# A helical minibinder against a HEPN domain-containing protein

The target is a DZIP3-like HEPN domain-containing protein from Clytia hemisphaerica, and the sequence shown may be just one of its domains.

Target sequence: MNRSIEKLINDIQFWLRLATFLHEPIKLFLIWILHNLGNDPSYNGLPQNPQLLFQELSTPANQKKINRLKGKVLKQDQLDLLLPPNGNATDSSTFDVTLLCILIRNFTTIPAPMNGWSDKNPPAHDLSIAAFVIRAREWRNFVHHTDPDNITQAIFNQKWLEGEQIINNFGYTFPTAQLQTQSLDPSQDAVLKSLQQYINEIKKLKSQIKTIQKKPAGMNLLTLF

The site is largely helical. One part includes target I12, W15, A19 and H23, together with H144 through P148. The other runs from target D185 along a helix that presents V191, L195, Y198, I202, L205 and I209 among polar and charged neighbours. The binder has 63 residues and two helices, and its second helix spans both parts.

Starting binder sequence: MPSRKDIKEAFFEIIKKAQEKFDKKDKAEAGDGSLAGLERRLKRIERLIPFLIFILIIYPRLL

The predicted pose of the binder on its target:
Amino acid sequence: MNRSIEKLINDIQFWLRLATFLHEPIKLFLIWILHNLGNDPSYNGLPQNPQLLFQELSTPANQKKINRLKGKVLKQDQLDLLLPPNGNATDSSTFDVTLLCILIRNFTTIPAPMNGWSDKNPPAHDLSIAAFVIRAREWRNFVHHTDPDNITQAIFNQKWLEGEQIINNFGYTFPTAQLQTQSLDPSQDAVLKSLQQYINEIKKLKSQIKTIQKKPAGMNLLTLF
Amino acid sequence: MPSRKDIKEAFFEIIKKAQEKFDKKDKAEAGDGSLAGLERRLKRIERLIPFLIFILIIYPRLL
């Protein structure tokens, strides 16, 4: 127990940095693609202004698309983010990577990647926007499905580099080097420090219990089994 | 709609309240050096750690 938990606490910091990369550079890259690929006049992204985005999604054409996707690709909580029932504004900063990828695929004019949207592993020579959207989605899937105690320094370095290679395209930039080495958020650091203190207290209490149980009259060989 | 910061603040408030509750109970029992007392304190810490780890891991996946 002690060694496994101590390893988890020591390794969780790598996983937390990957999660930060997912929720900042990766997510912001996809938001930028969704809205700002319109720096290329041949593409039609969605408006970023929350009122205009709500109005655009409310058009008959987009309502038809939403109705086709409802219950299959789009779940009810995603629908409520797209068209809040008590509002007239849609805030794309609330979207997760999964929803962003669905919107880019179905609500923009971005062409399909070389082997189609369903191929999870676009060929390395496919440098299309859609291929990098798929790579971002699969990068997210790695973070969500990997146990935090499986993130070694080598795996962290590899995945961080892959994340940078995904987002450093099409004119998007993010200062990822600073994010890689800076201190974790103070709230996260405080919890990690507390966990180490609690582990040390467990060791102390177990030692005190063993001392009481080692008294000669108290040893009971039958309870060992 | 709650922002990423609002979700994070809510999760760390849950952690803060759990640690305060633990500290109060542990302080109340700190003088009990009996086997039963030490075992109660050990069990309480052993329950707290998985809870804190769970919250720390799960909240980023909800963003």

All structures and changes in binding described here come from computation, not experiment. Each variant is made from, and compared with, the best design so far, called the template.

## E39D/L48K/I57N

E39D/L48K/I57N is a far poorer predicted binder. In the template, binder L48 rests on target Y198, I57 lies against target I12, W15 and P148, and E39 only grazes the target. The variant cannot be placed with confidence, so its contacts are unknown. Making two hydrophobic contact residues polar at once may be responsible, but no single mutation can be blamed.

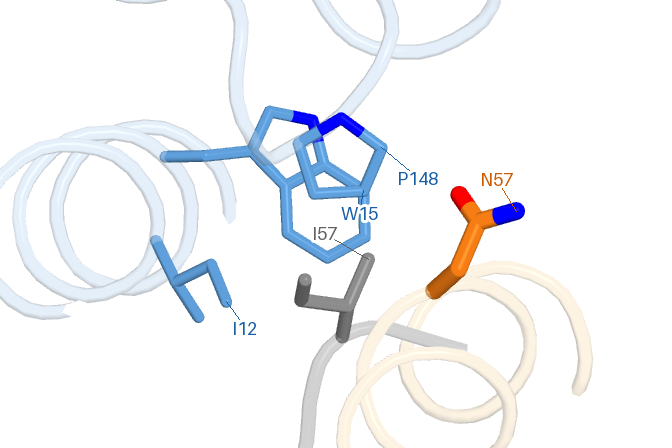
I57N near target I12, W15 and P148, with the old side chain in gray, the new one in orange and target residues in blue. In every panel, a dashed line is a polar contact in that particular model; a bond that most other predictions lack is treated as absent in the text.

## F22A/L42M/I49V

With F22A/L42M/I49V, predicted affinity is essentially unchanged. Binder A22 gives up the phenylalanine's contact with target Y198, while M42 keeps target L205 and K206 and trades I202 for I209. Binder V49 still meets target L195 and Y198 and adds target M1. These positions seem tolerant, although gains and losses could cancel.

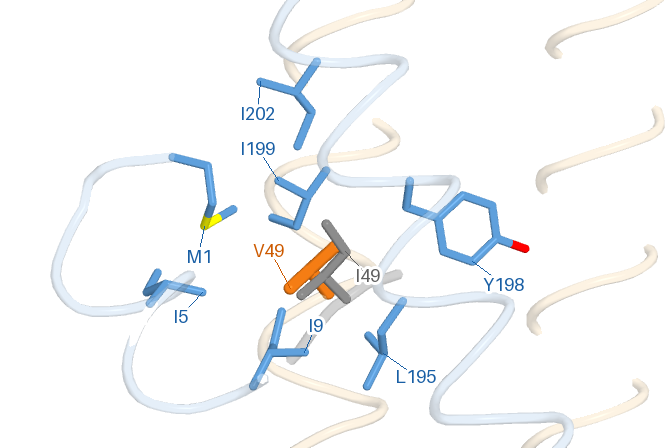
I49V among target residues including M1, L195, Y198, I199 and I202.

## M1F

M1F is inferior by the score. The binder's terminal methionine lies against target L81, whereas phenylalanine finds no lasting partner, and binder I57 also loses target I12. A flexible chain may settle here more easily than a rigid ring.

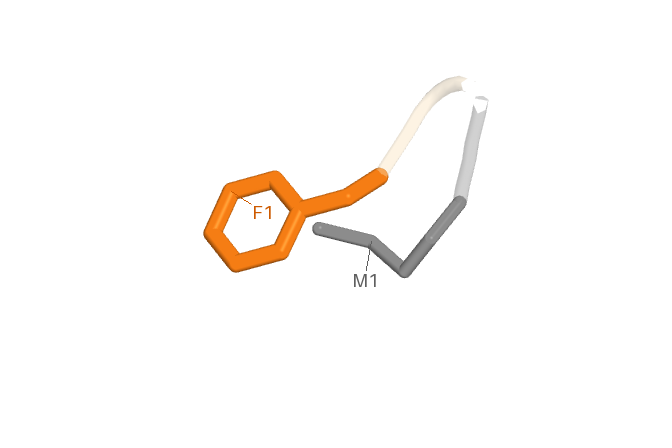
M1F, with the old binder overlaid on the new pose and no target residue near enough to draw.

## L35I/P60A

The score barely distinguishes L35I/P60A from the template. Binder residue 35 shifts from target I209 to I212, exchanging one aliphatic partner for another. Binder A60 touches target W15 as proline does, but lacks the backbone hydrogen bond to target H23.

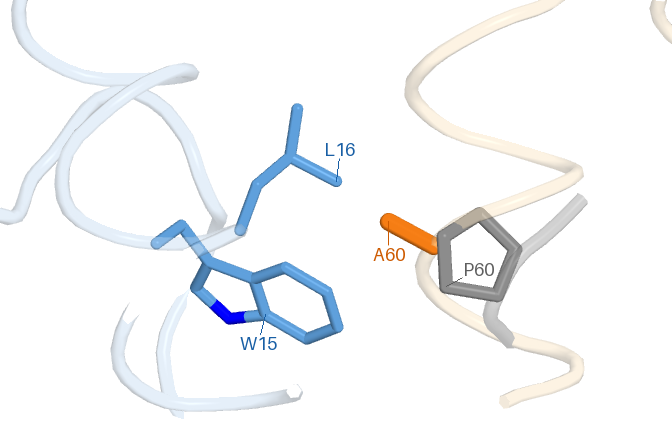
P60A beside target W15 and L16, with the old binder overlaid on the new pose.

## K8H/P60V

K8H/P60V is a better predicted binder and becomes the template. At binder position 8, a hydrogen bond to target D185 replaces the salt bridge. Binder V60 keeps target W15 and adds A19, and its backbone bonds to target H144 instead of H23. Branched valine may fill this nonpolar patch better, though a few neighbouring contacts lapse and either mutation could supply the gain.

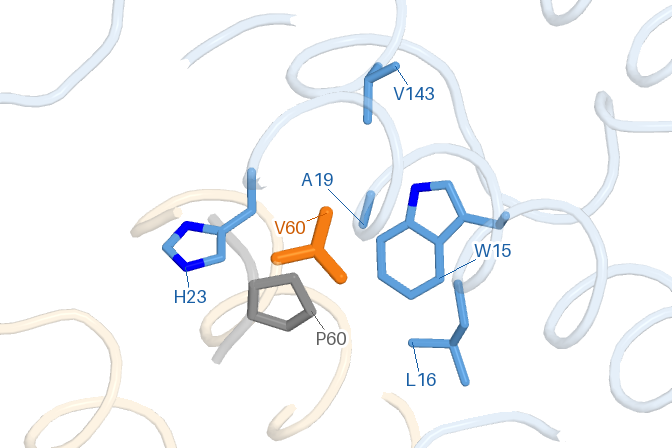
P60V among target W15, L16, A19, H23 and V143.

## M1S/L63Q

M1S/L63Q leaves predicted affinity about where it was. Both ends of the binder touch the target only lightly in this template. Serine makes no persistent contact, while Q63 settles against target H23 and binder V60 loses target A19. The lack of a net effect fits the peripheral location of both mutations.

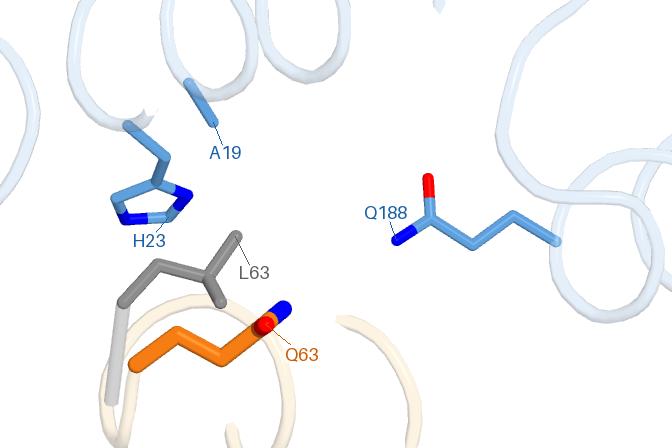
L63Q near target A19, H23 and Q188.

## I57K

Predicted affinity increases with I57K, which is carried forward. Binder K57 lies against target W15 and P148, just as isoleucine does, so the contacts do not explain the gain. Lysine's methylene groups can cover a ring while its charged tip remains exposed, and attraction to nearby target D147 may help, although no salt bridge is seen at this stage.

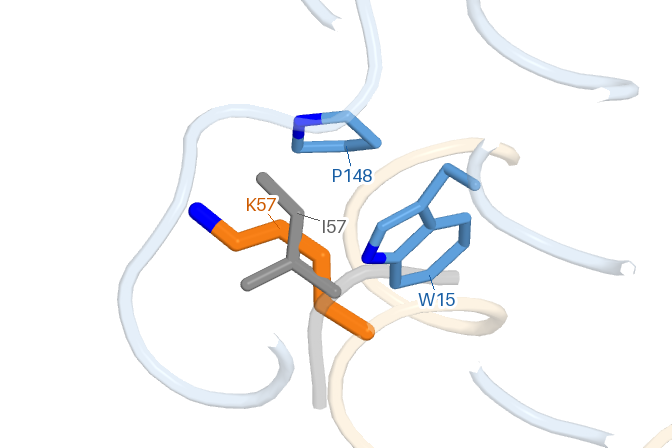
I57K against target W15 and P148.

## Q19H/E46D

Predicted affinity decreases with Q19H/E46D. Binder Q19 hydrogen bonds to both target S194 and Y198, whereas histidine engages only Y198. Binder E46 touches target I202 and pairs with K206, but the shorter aspartate loses the salt bridge and hardly reaches I202. Both mutations keep polarity while altering reach, and either could account for the decline.

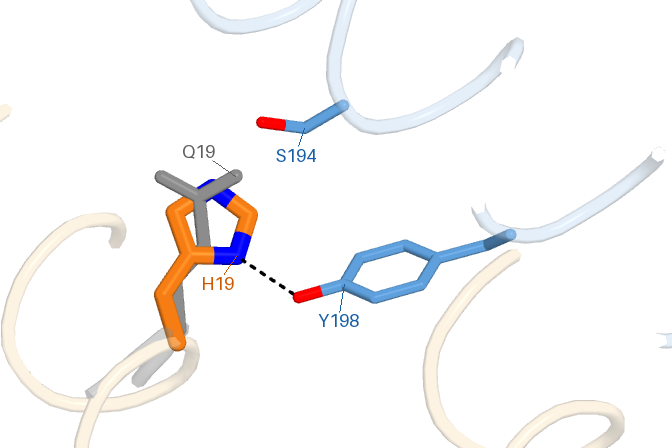
Q19H beside target S194 and Y198.

## S3T/F22H

S3T/F22H is neither superior nor inferior by the score. Binder position 3 has no stable partner with either residue, and H22 takes over the phenylalanine's place against target Y198. Binder Q19 still touches that tyrosine but loses its hydrogen bond to it. Position 22 apparently accepts a more polar ring.

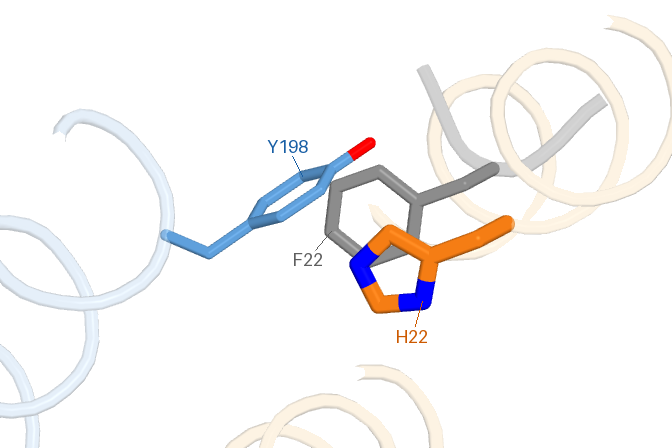
F22H beside target Y198.

## K57I/L63Q

K57I/L63Q is a poorer predicted binder. Binder residue 57 keeps target W15 and P148, and residue 63 keeps target H23, but binder M1, L56 and V60 each lose a contact. Since this undoes the favourable I57K, and L63Q has appeared in a neutral variant, removal of the lysine is the likelier cause.

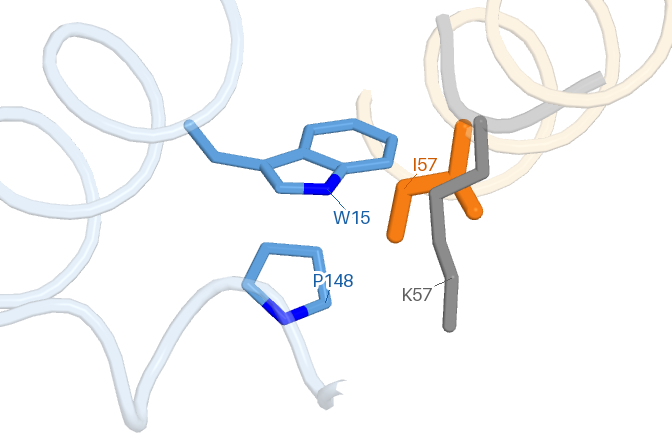
K57I against target W15 and P148.

## I45T/I49V

I45T/I49V is superior by the score, and both mutations enter the template. Binder T45 keeps target Y198 and I202 but releases E201, while V49 keeps target L195 and exchanges Y198 for I199. Elsewhere, binder Q19 rests against target Y198, and binder Y59 gains a hydrogen bond to target Q188.

Smaller branched side chains may let the helices seat more comfortably. I49V has also appeared in a neutral variant, but with other mutations, so the credit cannot be divided.

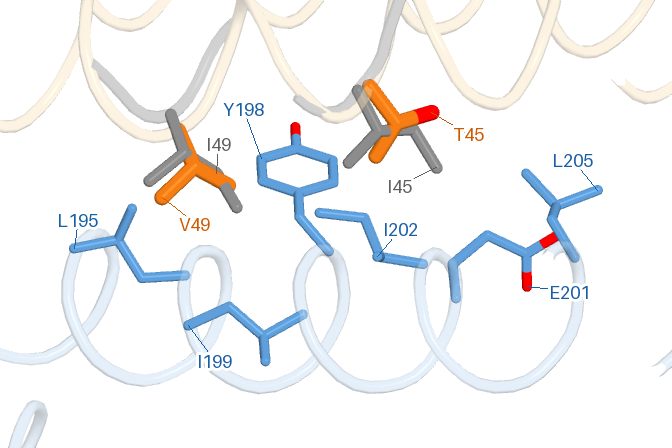
I45T/I49V facing target L195, Y198, I199, E201, I202 and L205.

## L52I

L52I makes no appreciable difference to predicted affinity. Either isomer at this binder position contacts target L195 and Y198, suggesting that nonpolar bulk matters more here than the point of branching.

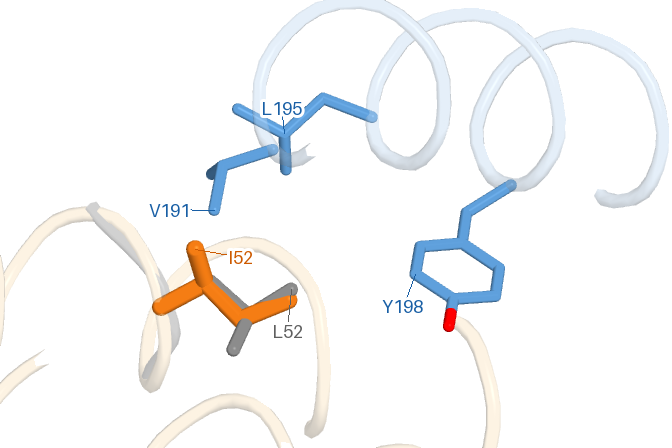
L52I near target V191, L195 and Y198.

## E39Q/L62A/L63Q

Predicted affinity increases with E39Q/L62A/L63Q, the new template. Binder residue 39 stays against target I209, residue 63 stays against target H23, and residue 62 has no regular partner before or after. These unchanged contacts leave the gain unexplained. Removing a charge beside an isoleucine or trimming exposed hydrophobic surface might contribute, but neither is tested alone.

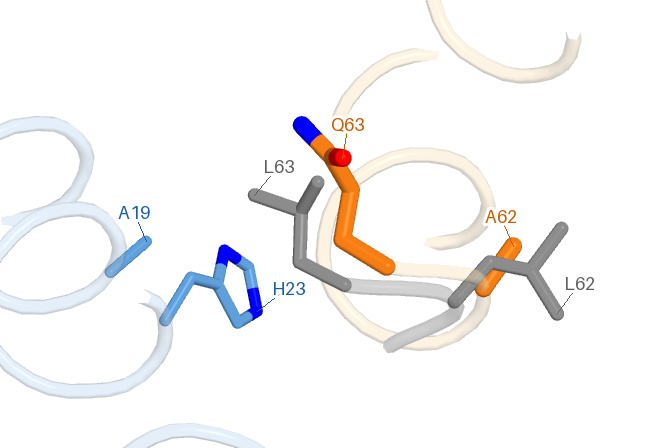
L62A/L63Q near target A19 and H23.

## F12T

F12T is inferior by the score. The binder's phenylalanine spans target S187, Q188 and V191, whereas threonine merely brushes S187. The hydrogen bonds from binder H8 to target D185 and from binder Y59 to target Q188 also disappear. The large ring therefore seems both to cover this surface and to steady the polar contacts around it.

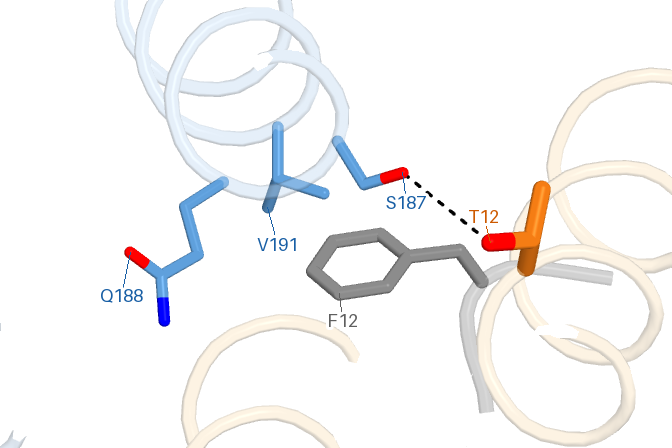
F12T opposite target S187, Q188 and V191.

## E46R/V60A

With E46R/V60A, predicted affinity decreases sharply. Binder R46 still touches target I202, but puts a positive charge beside target K206, the glutamate's salt-bridge partner. Binder A60 keeps target W15 while losing A19 and the backbone bond that valine makes to H23 in this template. A salt bridge between binder K57 and target D147, present by now, is lost too.

Alanine at position 60 was tolerated in place of proline, so charge repulsion is the stronger suspect, though losing valine may add to the cost.

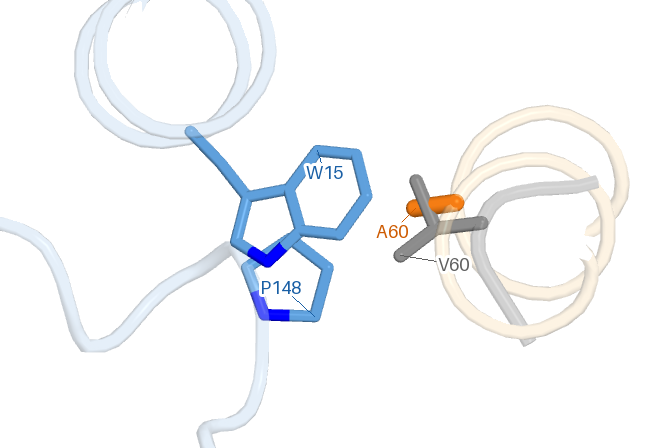
V60A near target W15 and P148, with the old binder overlaid on the new pose.

## Q19A/L48I/Y59L

Q19A/L48I/Y59L is a much poorer predicted binder. Binder A19 cannot hydrogen bond to target S194 or Y198, and L59 cannot do so to target Q188, while I48 preserves the leucine's contact with Y198. Binder H8 and F12 also lose contacts. A new hydrogen bond from binder D23 to target Y198 evidently fails to compensate, and the two lost polar side chains are the most plausible cause.

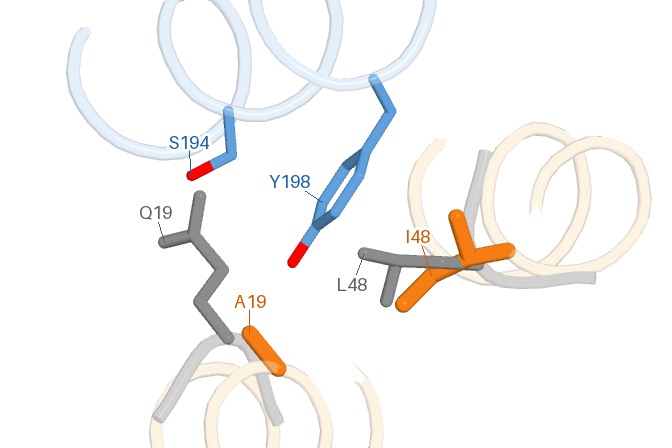
Q19A/L48I around target S194 and Y198.

## R41V/K57V

R41V/K57V is far inferior by the score. Both valines retain nonpolar contacts, binder V41 with target L205 and V57 with target W15 and P148. Gone, however, are the salt bridges from binder R41 to target E201 and from K57 to target D147, along with several surrounding contacts. Long basic side chains supply both packing and charge pairing, and valine probably replaces only the packing.

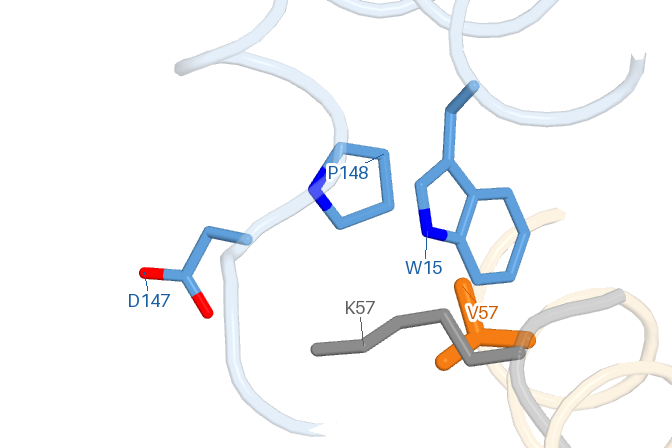
K57V beside target W15, D147 and P148.

## F12H/T45M

Predicted affinity decreases greatly with F12H/T45M. Binder H12, like threonine there, scarcely touches target S187 and leaves Q188 and V191. Binder H8 switches from target D185 to S187, and binder Y59 again loses its bond to target Q188. Binder M45 keeps target Y198 and I202 and adds E201, restoring the contacts of the earlier isoleucine. The resemblance to F12T implicates position 12, although extra bulk at 45 may also hurt.

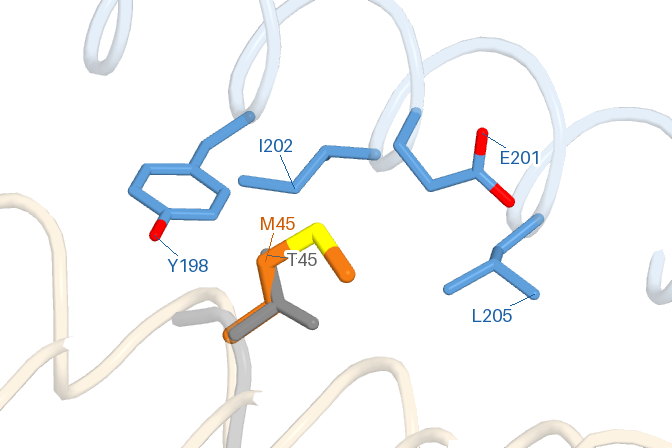
T45M facing target Y198, E201, I202 and L205.

## The resulting design

The best design carries K8H/E39Q/I45T/I49V/I57K/P60V/L62A/L63Q. It is a far better predicted binder than the starting design, and its interface is modelled with confidence.

Final binder sequence: MPSRKDIHEAFFEIIKKAQEKFDKKDKAEAGDGSLAGLQRRLKRTERLVPFLIFILKIYVRAQ

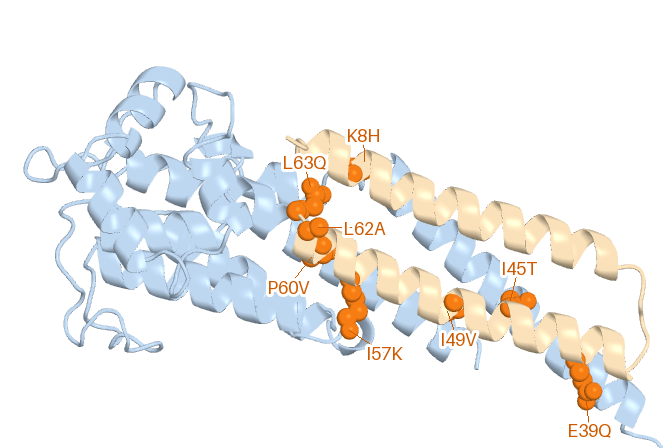
The final complex, with the target in pale blue, the binder in pale orange and side chains that differ from the start as orange spheres.

## What the target wants from a binder

The predictions favour a largely hydrophobic face along the target's V191 to I209 stretch, supplied by binder positions including 38, 42, 48, 49 and 52. Conservative exchanges appear tolerable at 42 and 52, and small branched residues at 45 and 49 are favoured as a pair. Near target W15 and A19, the best design uses valine at binder position 60.

The clearest preferences come from single mutations: phenylalanine at binder position 12, over target S187, Q188 and V191, and lysine at 57, across target W15 and P148 and within reach of D147. Combined mutations also support keeping binder R41 opposite target E201, E46 opposite target K206, Q19 beside target S194 and Y198, and Y59 beside target Q188.

The predictions argue against small or polar replacements at binder position 12, a shortened or positive side chain at 46, phenylalanine at 1, and exchanging the salt-bridging or hydrogen-bonding side chains for purely aliphatic ones. Binder positions 3, 22 and 35 appear more forgiving.